Side-chain changes in an antibody Fv designed against a Clostridium sigma factor

The starting design was an antibody Fv modelled against the N-terminal end and neighbouring helices of a Clostridium RNA polymerase sigma factor, or possibly one domain of it. All structures and binding outcomes here were computed, and none was measured.

Target: MQSKFEQLYDTYYDCVYRYIFVSVKNKRNAEDIIATVFTKIFENEDKIIEVETSKNWVFHIAYNTILDFHRKNSKVIYIENFLDIRSENFGYEGIVSS

Starting Fv: VH: QVQLQQSDAELVKPGASVKISCKASGYNFFKSTVHWVKQKPEQGLEWIGYIAIALNKIKYNEKFKGKATLTADKSSSTAYMQLNSLTSEDSAVYFCKMSSYGYWGQGTTLTVSS VL: DIVMTQSQKFMSTSLGNRVSVTCKASQNVRKNLAWFQQKPGQSPKTLIYSATNRFSGVPDRFTGSGSGTDFTLTINNVQSEDLAEYFCQQGNNHPETFGGGTKLEIK

Predicted structure:
Amino acid sequence: MQSKFEQLYDTYYDCVYRYIFVSVKNKRNAEDIIATVFTKIFENEDKIIEVETSKNWVFHIAYNTILDFHRKNSKVIYIENFLDIRSENFGYEGIVSS
Amino acid sequence: QVQLQQSDAELVKPGASVKISCKASGYNFFKSTVHWVKQKPEQGLEWIGYIAIALNKIKYNEKFKGKATLTADKSSSTAYMQLNSLTSEDSAVYFCKMSSYGYWGQGTTLTVSS
Amino acid sequence: DIVMTQSQKFMSTSLGNRVSVTCKASQNVRKNLAWFQQKPGQSPKTLIYSATNRFSGVPDRFTGSGSGTDFTLTINNVQSEDLAEYFCQQGNNHPETFGGGTKLEIK
């Protein structure tokens, strides 16, 4: 039996990595960012009601972690709209609310 | 084929420490979690905590904070649980468990006696 | 902590019969429930995960049902090798917690 964290990790790791990599295009930075994303998920595991409905929350964390990374590096970049990414490969919804 | 091989039974004195190992094979250890469970005949099964291997992050049952320390070695696919300041109340069988597909180790019997 | 209650500590049955082991959670655990079998002198083995899914290699005479707070493990056509203790476990909330167990005796 998988914990909620394990279910989220198994379900979302690969698509979150691809989403992050599109934005940063650097393997080391993408690995650091996704480690941060899943550490935040791990720390908030008890707040998760259902794994099946957590996709927006997971990608919201990823989106904000990417923004934090770029802000600390003093870069202005375009992050693809979640709806565009969702329709093709990633299924992320959080970007529209920012 | 998934296997979890735990270290051999231990007989130790009160106040000592012990480190129980759990070696995984036939499975993606890096992307898994390892849970630890204590079993005493009259007290049933108690969850000690788990380690998320990829993150090297641990959650403990509050009852076992300070008693148990969970670690892992990714290169050897081995999880560890150290138990400190042992008393007779720590005498039990301890299991590791891979929560993916729910495989259990064979158990490690710990006997704490003076 | 979520208390998992298996109200029957012992059950006795005959070969070929159908038996149901129950487990009640003190609060909603959704479908985050597993069933384990432990034979005397052995480690537990997973029978059912996510309340209803059979683990690899588990005979189809073992079925799990329920969601929320009330769960049942049903063993159809009971065999002699089913002599064991059966535990439920919830994984919805930390700490993860186990039922007290139900010992199945076969006459």

H: and L: mark the binder's heavy and light chains, numbered sequentially rather than by an antibody scheme, and unprefixed residues are the target's. CDR-H2 lay across a hydrophobic patch formed by Phe5, Tyr9, Phe38 and Phe42. H:Thr33 and H:Ser99 hydrogen-bonded to Glu6, while H:Lys31 and H:Lys59 formed salt bridges with Asp14 and Glu45. The light chain touched the N-terminus and the stretch from Asp46 to Glu50. Each trial was built on and compared with the best design so far, called the template.

Trial 1 combined H:Lys31→Arg with H:Ala54→Leu, and the predicted effect on binding was favorable. The arginine kept the Asp14 salt bridge, and both positions shifted their packing from Tyr9 to Tyr13. Longer side chains may have reached this helix more fully, though the trial could not divide the credit. Both changes entered the template.

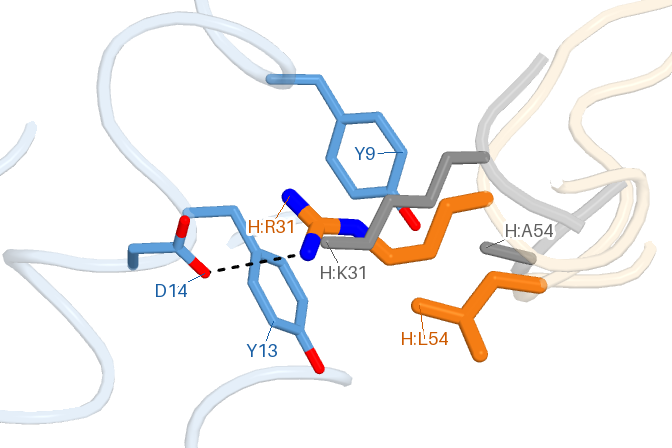
H:Lys31→Arg and H:Ala54→Leu beside Tyr9, Tyr13 and Asp14, with old side chains gray, new ones orange and target residues blue. Throughout, dashed lines are the polar contacts of just the one model drawn; the text counts only contacts that most of the models share.

In trial 2, H:Leu54→Val and H:Ser99→Glu produced a predicted loss in binding. The shorter valine touched Tyr9 instead of Tyr13. The glutamate packed against Gln2 and Glu6, but replaced a hydrogen bond to Glu6 with a nearby negative charge, probably a repulsive one. H:His35 also lost its bond to Glu6, and H:Arg31 its packing on Tyr13. Neither change was kept.

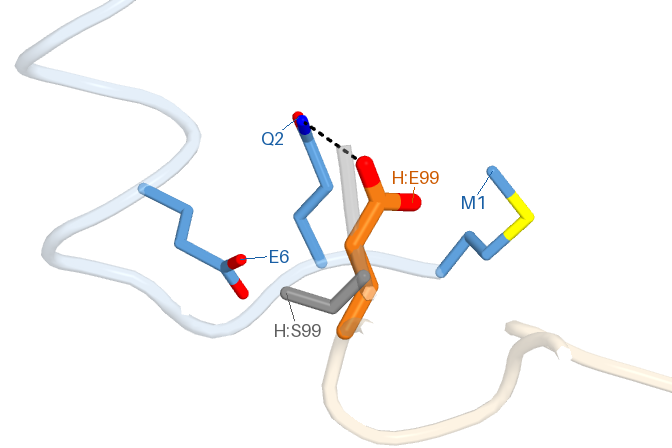
H:Ser99→Glu with Met1, Gln2 and Glu6.

With H:His35→Tyr and H:Ser99→Tyr in trial 3, affinity was expected to fall sharply. Both original residues had hydrogen-bonded to Glu6, and the variant could not be placed reliably on the target. Two large rings may have overcrowded the space around that carboxylate. The template stood.

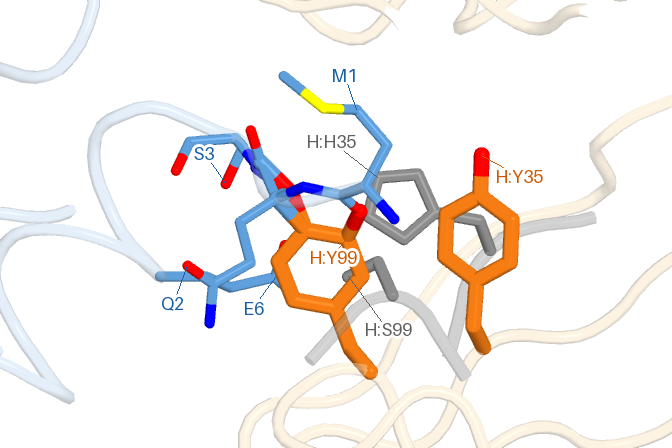
H:Ser99→Tyr and H:His35→Tyr near Met1, Gln2, Ser3 and Glu6.

The L:His94→Tyr mutant of trial 4 was predicted to bind more tightly than the template. The histidine in CDR-L3 had only grazed Ser3 and Glu45, whereas tyrosine packed against both and hydrogen-bonded to both, plausibly thanks to its longer reach and hydroxyl. Elsewhere, H:Lys57 gained a salt bridge to Glu43, while H:Ala52 left Phe5 and H:Lys59 lost its bond to the Phe42 backbone. The tyrosine was carried forward.

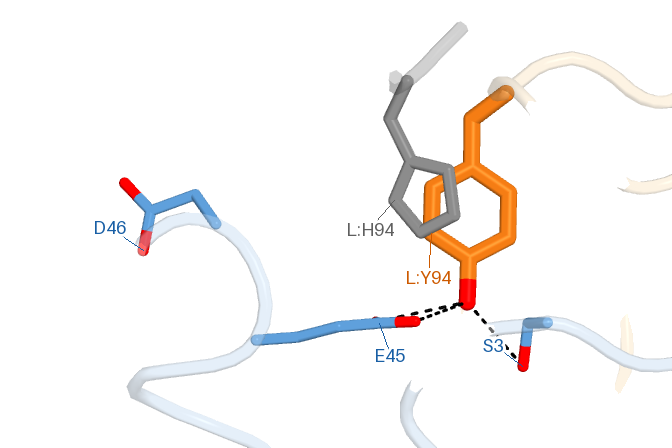
L:His94→Tyr with Ser3, Glu45 and Asp46.

Trial 5 paired H:Tyr50→Glu with the reversion L:Tyr94→His, which was strongly unfavorable in the prediction. No dependable complex emerged, and the pair was dropped. H:Tyr50 had rested on Phe5, Glu6 and Phe42, so glutamate presumably removed aromatic packing while adding negative charge to an acidic neighbourhood. The reversion also undid the previous change.

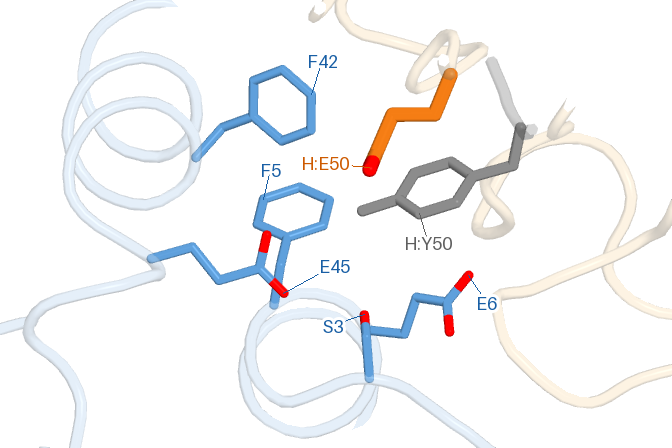
H:Tyr50→Glu among Ser3, Phe5, Glu6, Phe42 and Glu45.

Introduced in trial 6, H:Lys59→Tyr and L:Gly91→Phe caused a large computed loss in binding. The lysine had lain against Phe42 and paired with Glu45, a salt bridge tyrosine cannot make. The glycine had just brushed Met1, Gln2 and Ser3, where a phenyl ring might not fit. With the variant's position uncertain, neither explanation could be checked, and both changes were discarded.

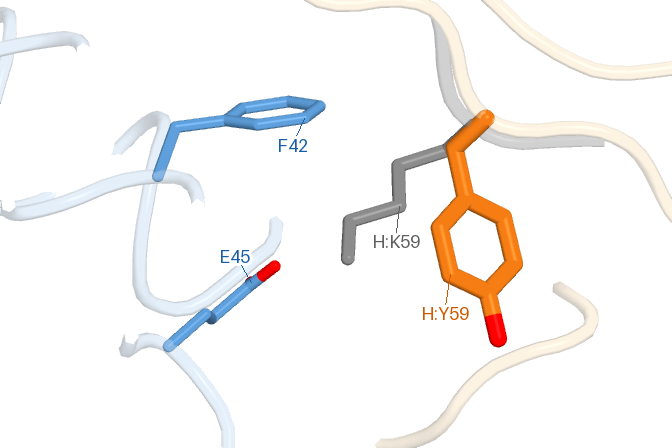
H:Lys59→Tyr, overlaid on the template's pose, with Phe42 and Glu45.

When the binder carried H:Tyr50→Arg and L:Leu33→Ile in trial 7, its predicted affinity dropped steeply. Again there was no trustworthy pose, and the template stayed. L:Leu33 had hardly touched Met1, making the loss of H:Tyr50 the likelier cause. Together with trial 5, this suggested that the site preferred a ring to either charge, although neither substitution was tested alone.

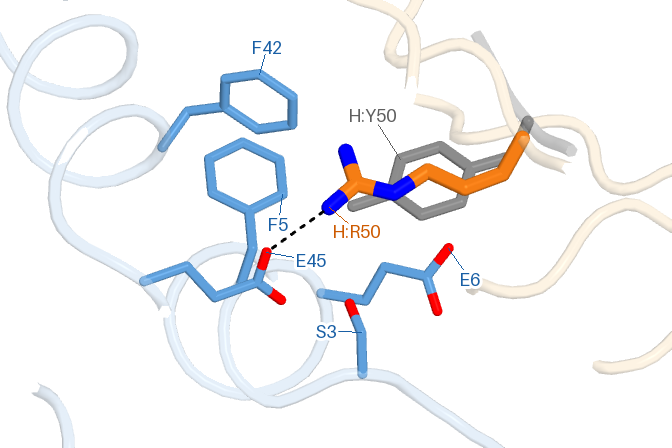
H:Tyr50→Arg among Ser3, Phe5, Glu6, Phe42 and Glu45.

Trial 8's H:Arg31→Lys mutant was expected to bind less tightly than the template. Lysine retained both the Tyr13 packing and the Asp14 salt bridge, and only L:Asn32 lost a contact, with Met1, so the contacts did not really explain the result. Arginine's flat guanidinium group may suit neighbouring aromatic and acidic residues better. The arginine stayed.

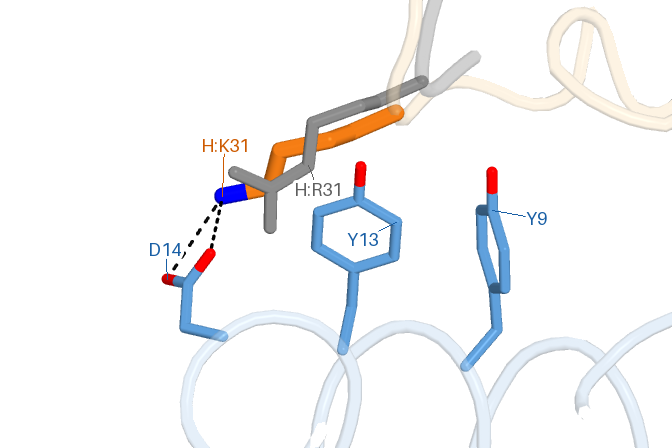
H:Arg31→Lys beside Tyr9, Tyr13 and Asp14.

For H:Ile58→Tyr in trial 9, the predicted effect was about neutral. Both side chains made only glancing contact with Phe42, so this CDR-H2 position apparently offered the ring little to do. The template kept isoleucine.

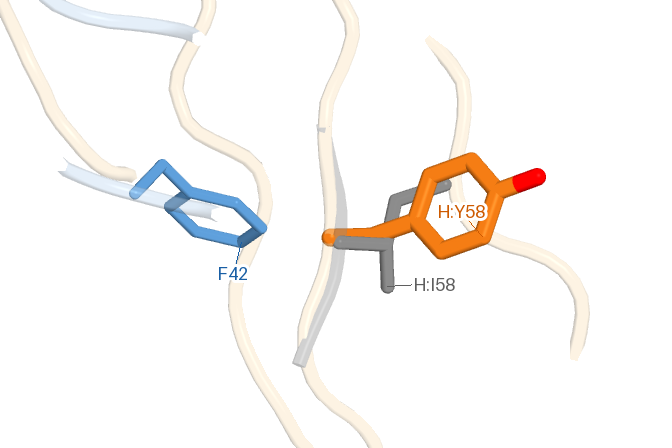
H:Ile58→Tyr near Phe42.

In trial 10, H:Arg31→Tyr and L:Asn32→Tyr brought a large loss in modelled binding. The arginine had engaged Tyr13 and Asp14, while the asparagine in CDR-L1 had packed on Met1 and hydrogen-bonded to the Gln2 backbone. The variant found no convincing placement, perhaps because it gave up a salt bridge and crowded the N-terminus at once. It was set aside.

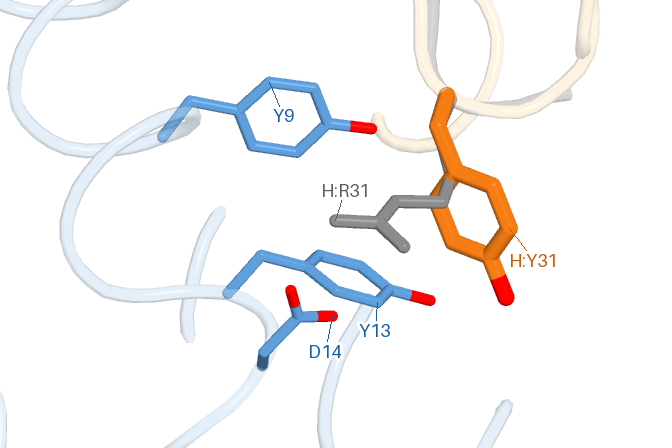
H:Arg31→Tyr, overlaid on the template's pose, with Tyr9, Tyr13 and Asp14.

With H:Ile58→Ala and L:Glu96→His in trial 11, affinity was predicted to rise. The glutamate had sat close to the like charge of Glu6, whereas histidine lightly touched Met1, Ser3 and Glu6. H:Ala58 remained marginal, so relief of repulsion was the likelier explanation, though it was not isolated. H:Tyr50 gained a hydrogen bond to Ser3 and H:Leu55 gained packing on Thr39 and Phe42, while the H:Lys57 bridge to Glu43 disappeared. Both changes joined the template.

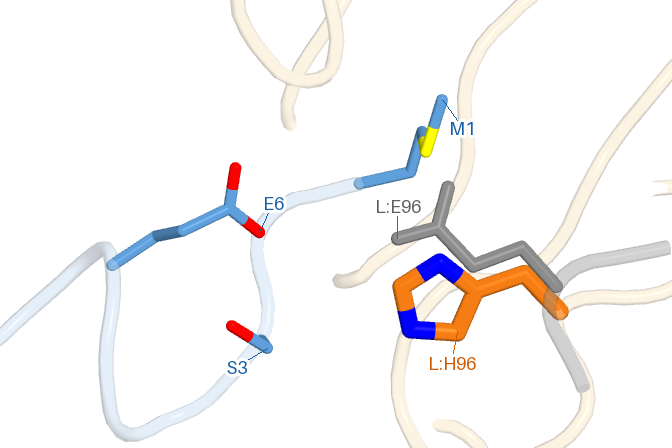
L:Glu96→His with Met1, Ser3 and Glu6.

The H:Ala52→Gly and L:Gln89→Val mutant of trial 12 was expected to bind far more weakly than the template. The alanine had packed on Phe5 and the glutamine on Met1. Shortening both may have removed support at two separate spots, but the model was too uncertain to show it. Neither change was retained.

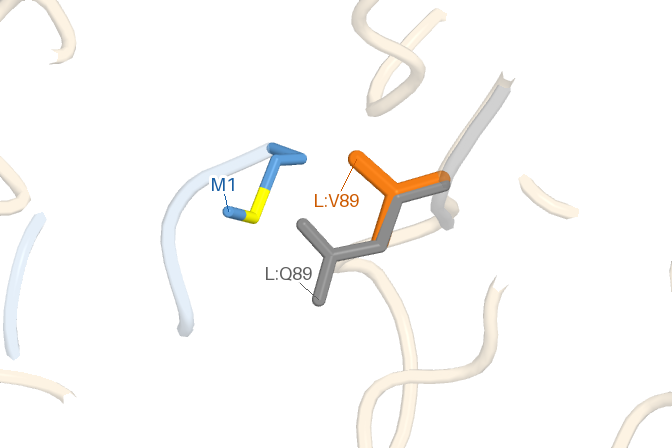
L:Gln89→Val, overlaid on the template's pose, with Met1.

Trial 13 made the single change H:His35→Phe, and the predicted effect was strongly unfavorable. Phenylalanine packed against Met1 and Glu6 but could not replace the histidine's hydrogen bond to Glu6. L:Asn32 also lost its bonds to the backbone of Met1 and Gln2. Considering the tyrosine of trial 3 as well, this site seemed to need a compact polar partner, and histidine remained.

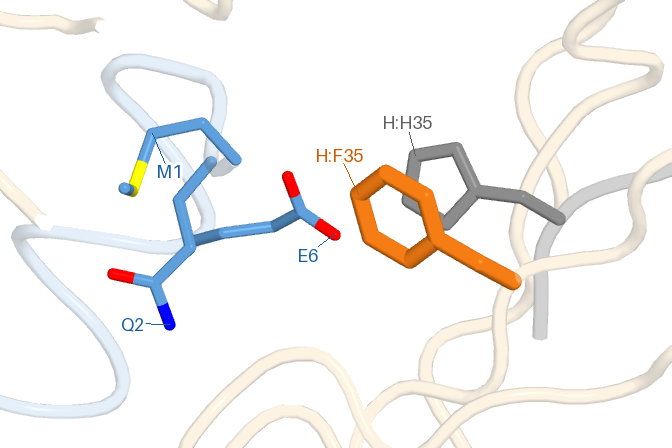
H:His35→Phe with Met1, Gln2 and Glu6.

In trial 14, H:Leu54→Val and L:Gln89→Phe produced a large predicted loss in binding. Leucine had by now spanned Tyr9 and Ala35, but valine reached only Tyr9. Phenylalanine still touched Met1, as glutamine had, and H:Tyr50 lost its bond to Ser3. As in trial 2, valine looked too short, though it again shared the result with another change. The template was unchanged.

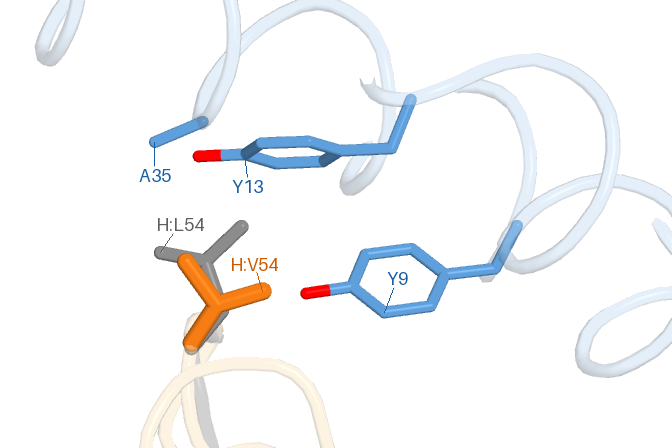
H:Leu54→Val with Tyr9, Tyr13 and Ala35.

Given H:Leu55→Ser and L:Tyr94→His in trial 15, the binder's computed affinity fell heavily. H:Leu55 had nestled among Phe5, Ala35, Phe38, Thr39 and Phe42, a largely hydrophobic hollow that a small polar serine would probably fill poorly. The reversion also removed the tyrosine bonded to Glu45. No reliable pose resulted, and both changes were dropped.

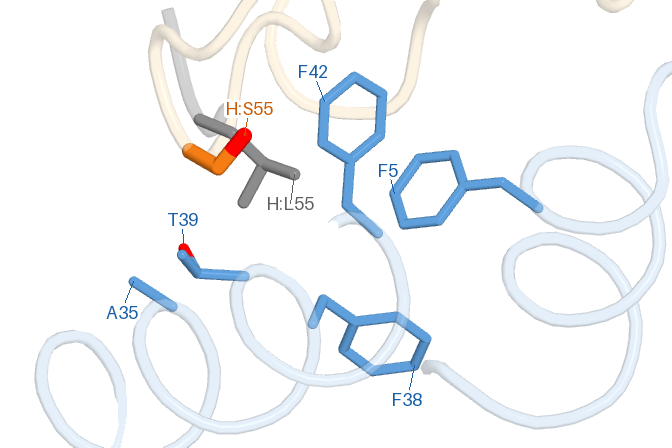
H:Leu55→Ser among Phe5, Ala35, Phe38, Thr39 and Phe42.

Trial 16's H:Ala52→Val and H:Ser100→Gly mutant was predicted to bind more tightly than the template. Valine kept the Phe5 contact and added Phe42, while glycine in CDR-H3 only skimmed Met1, Gln2 and Glu6. H:Tyr101 and L:His96 gained packing on Met1 and H:Tyr50 on Ser3, although H:Leu55 left Phe5 and L:Asn32 lost its bond to the Met1 backbone. Fuller hydrophobic packing and extra room for the N-terminus could each have helped. Both changes were kept.

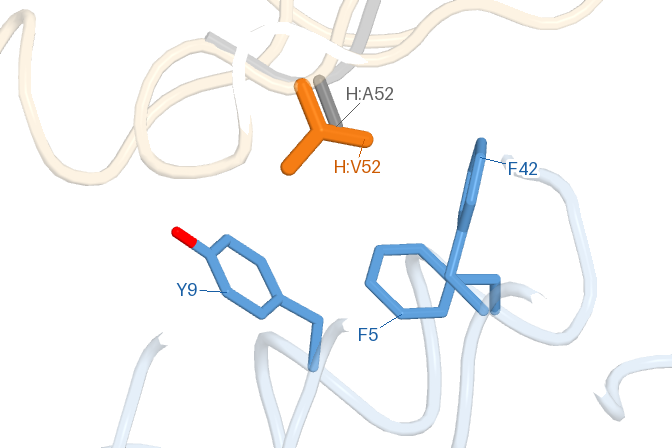
H:Ala52→Val with Phe5, Tyr9 and Phe42.

That variant was the best overall, with a confidently modelled interface and far better predicted binding than the start. It carried H:Lys31→Arg, H:Ala52→Val, H:Ala54→Leu, H:Ile58→Ala, H:Ser100→Gly, L:His94→Tyr and L:Glu96→His.

Final Fv: VH: QVQLQQSDAELVKPGASVKISCKASGYNFFRSTVHWVKQKPEQGLEWIGYIVILLNKAKYNEKFKGKATLTADKSSSTAYMQLNSLTSEDSAVYFCKMSGYGYWGQGTTLTVSS VL: DIVMTQSQKFMSTSLGNRVSVTCKASQNVRKNLAWFQQKPGQSPKTLIYSATNRFSGVPDRFTGSGSGTDFTLTINNVQSEDLAEYFCQQGNNYPHTFGGGTKLEIK

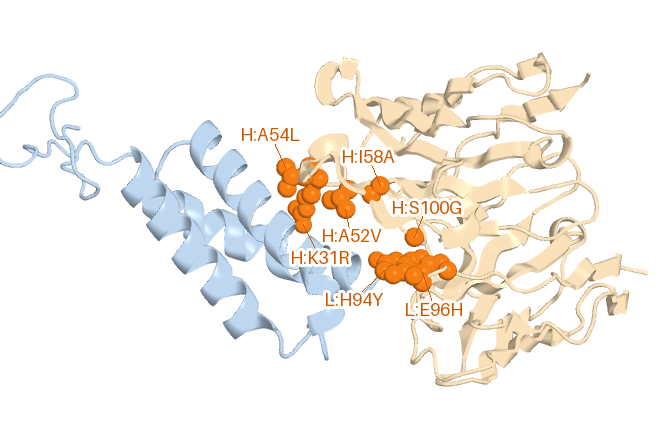
The whole final complex, with the target pale blue, the binder pale orange and side chains differing from the start as orange spheres.

For this target, the predictions favored hydrophobic coverage of the patch around Phe5, Tyr9, Phe38 and Phe42, supplied by H:Tyr50, H:Val52, H:Leu54 and H:Leu55. At the edges they favored partners for the acids, with H:Arg31 at Asp14, and H:Lys59 and L:Tyr94 at Glu45. Glu6 was best served by compact hydrogen-bond donors, H:Thr33 and H:His35, while Met1 packed against H:Tyr101, L:Asn32, L:Gln89 and L:His96.

They argued against acidic side chains near Glu6, larger rings at H:35, added bulk around the N-terminus, charge at H:50 and shrinking the hydrophobic residues of CDR-H2 at H:52, H:54 and H:55. Single changes directly supported H:Arg31, H:His35 and L:Tyr94, while the other preferences were inferred from paired changes and modelled contacts.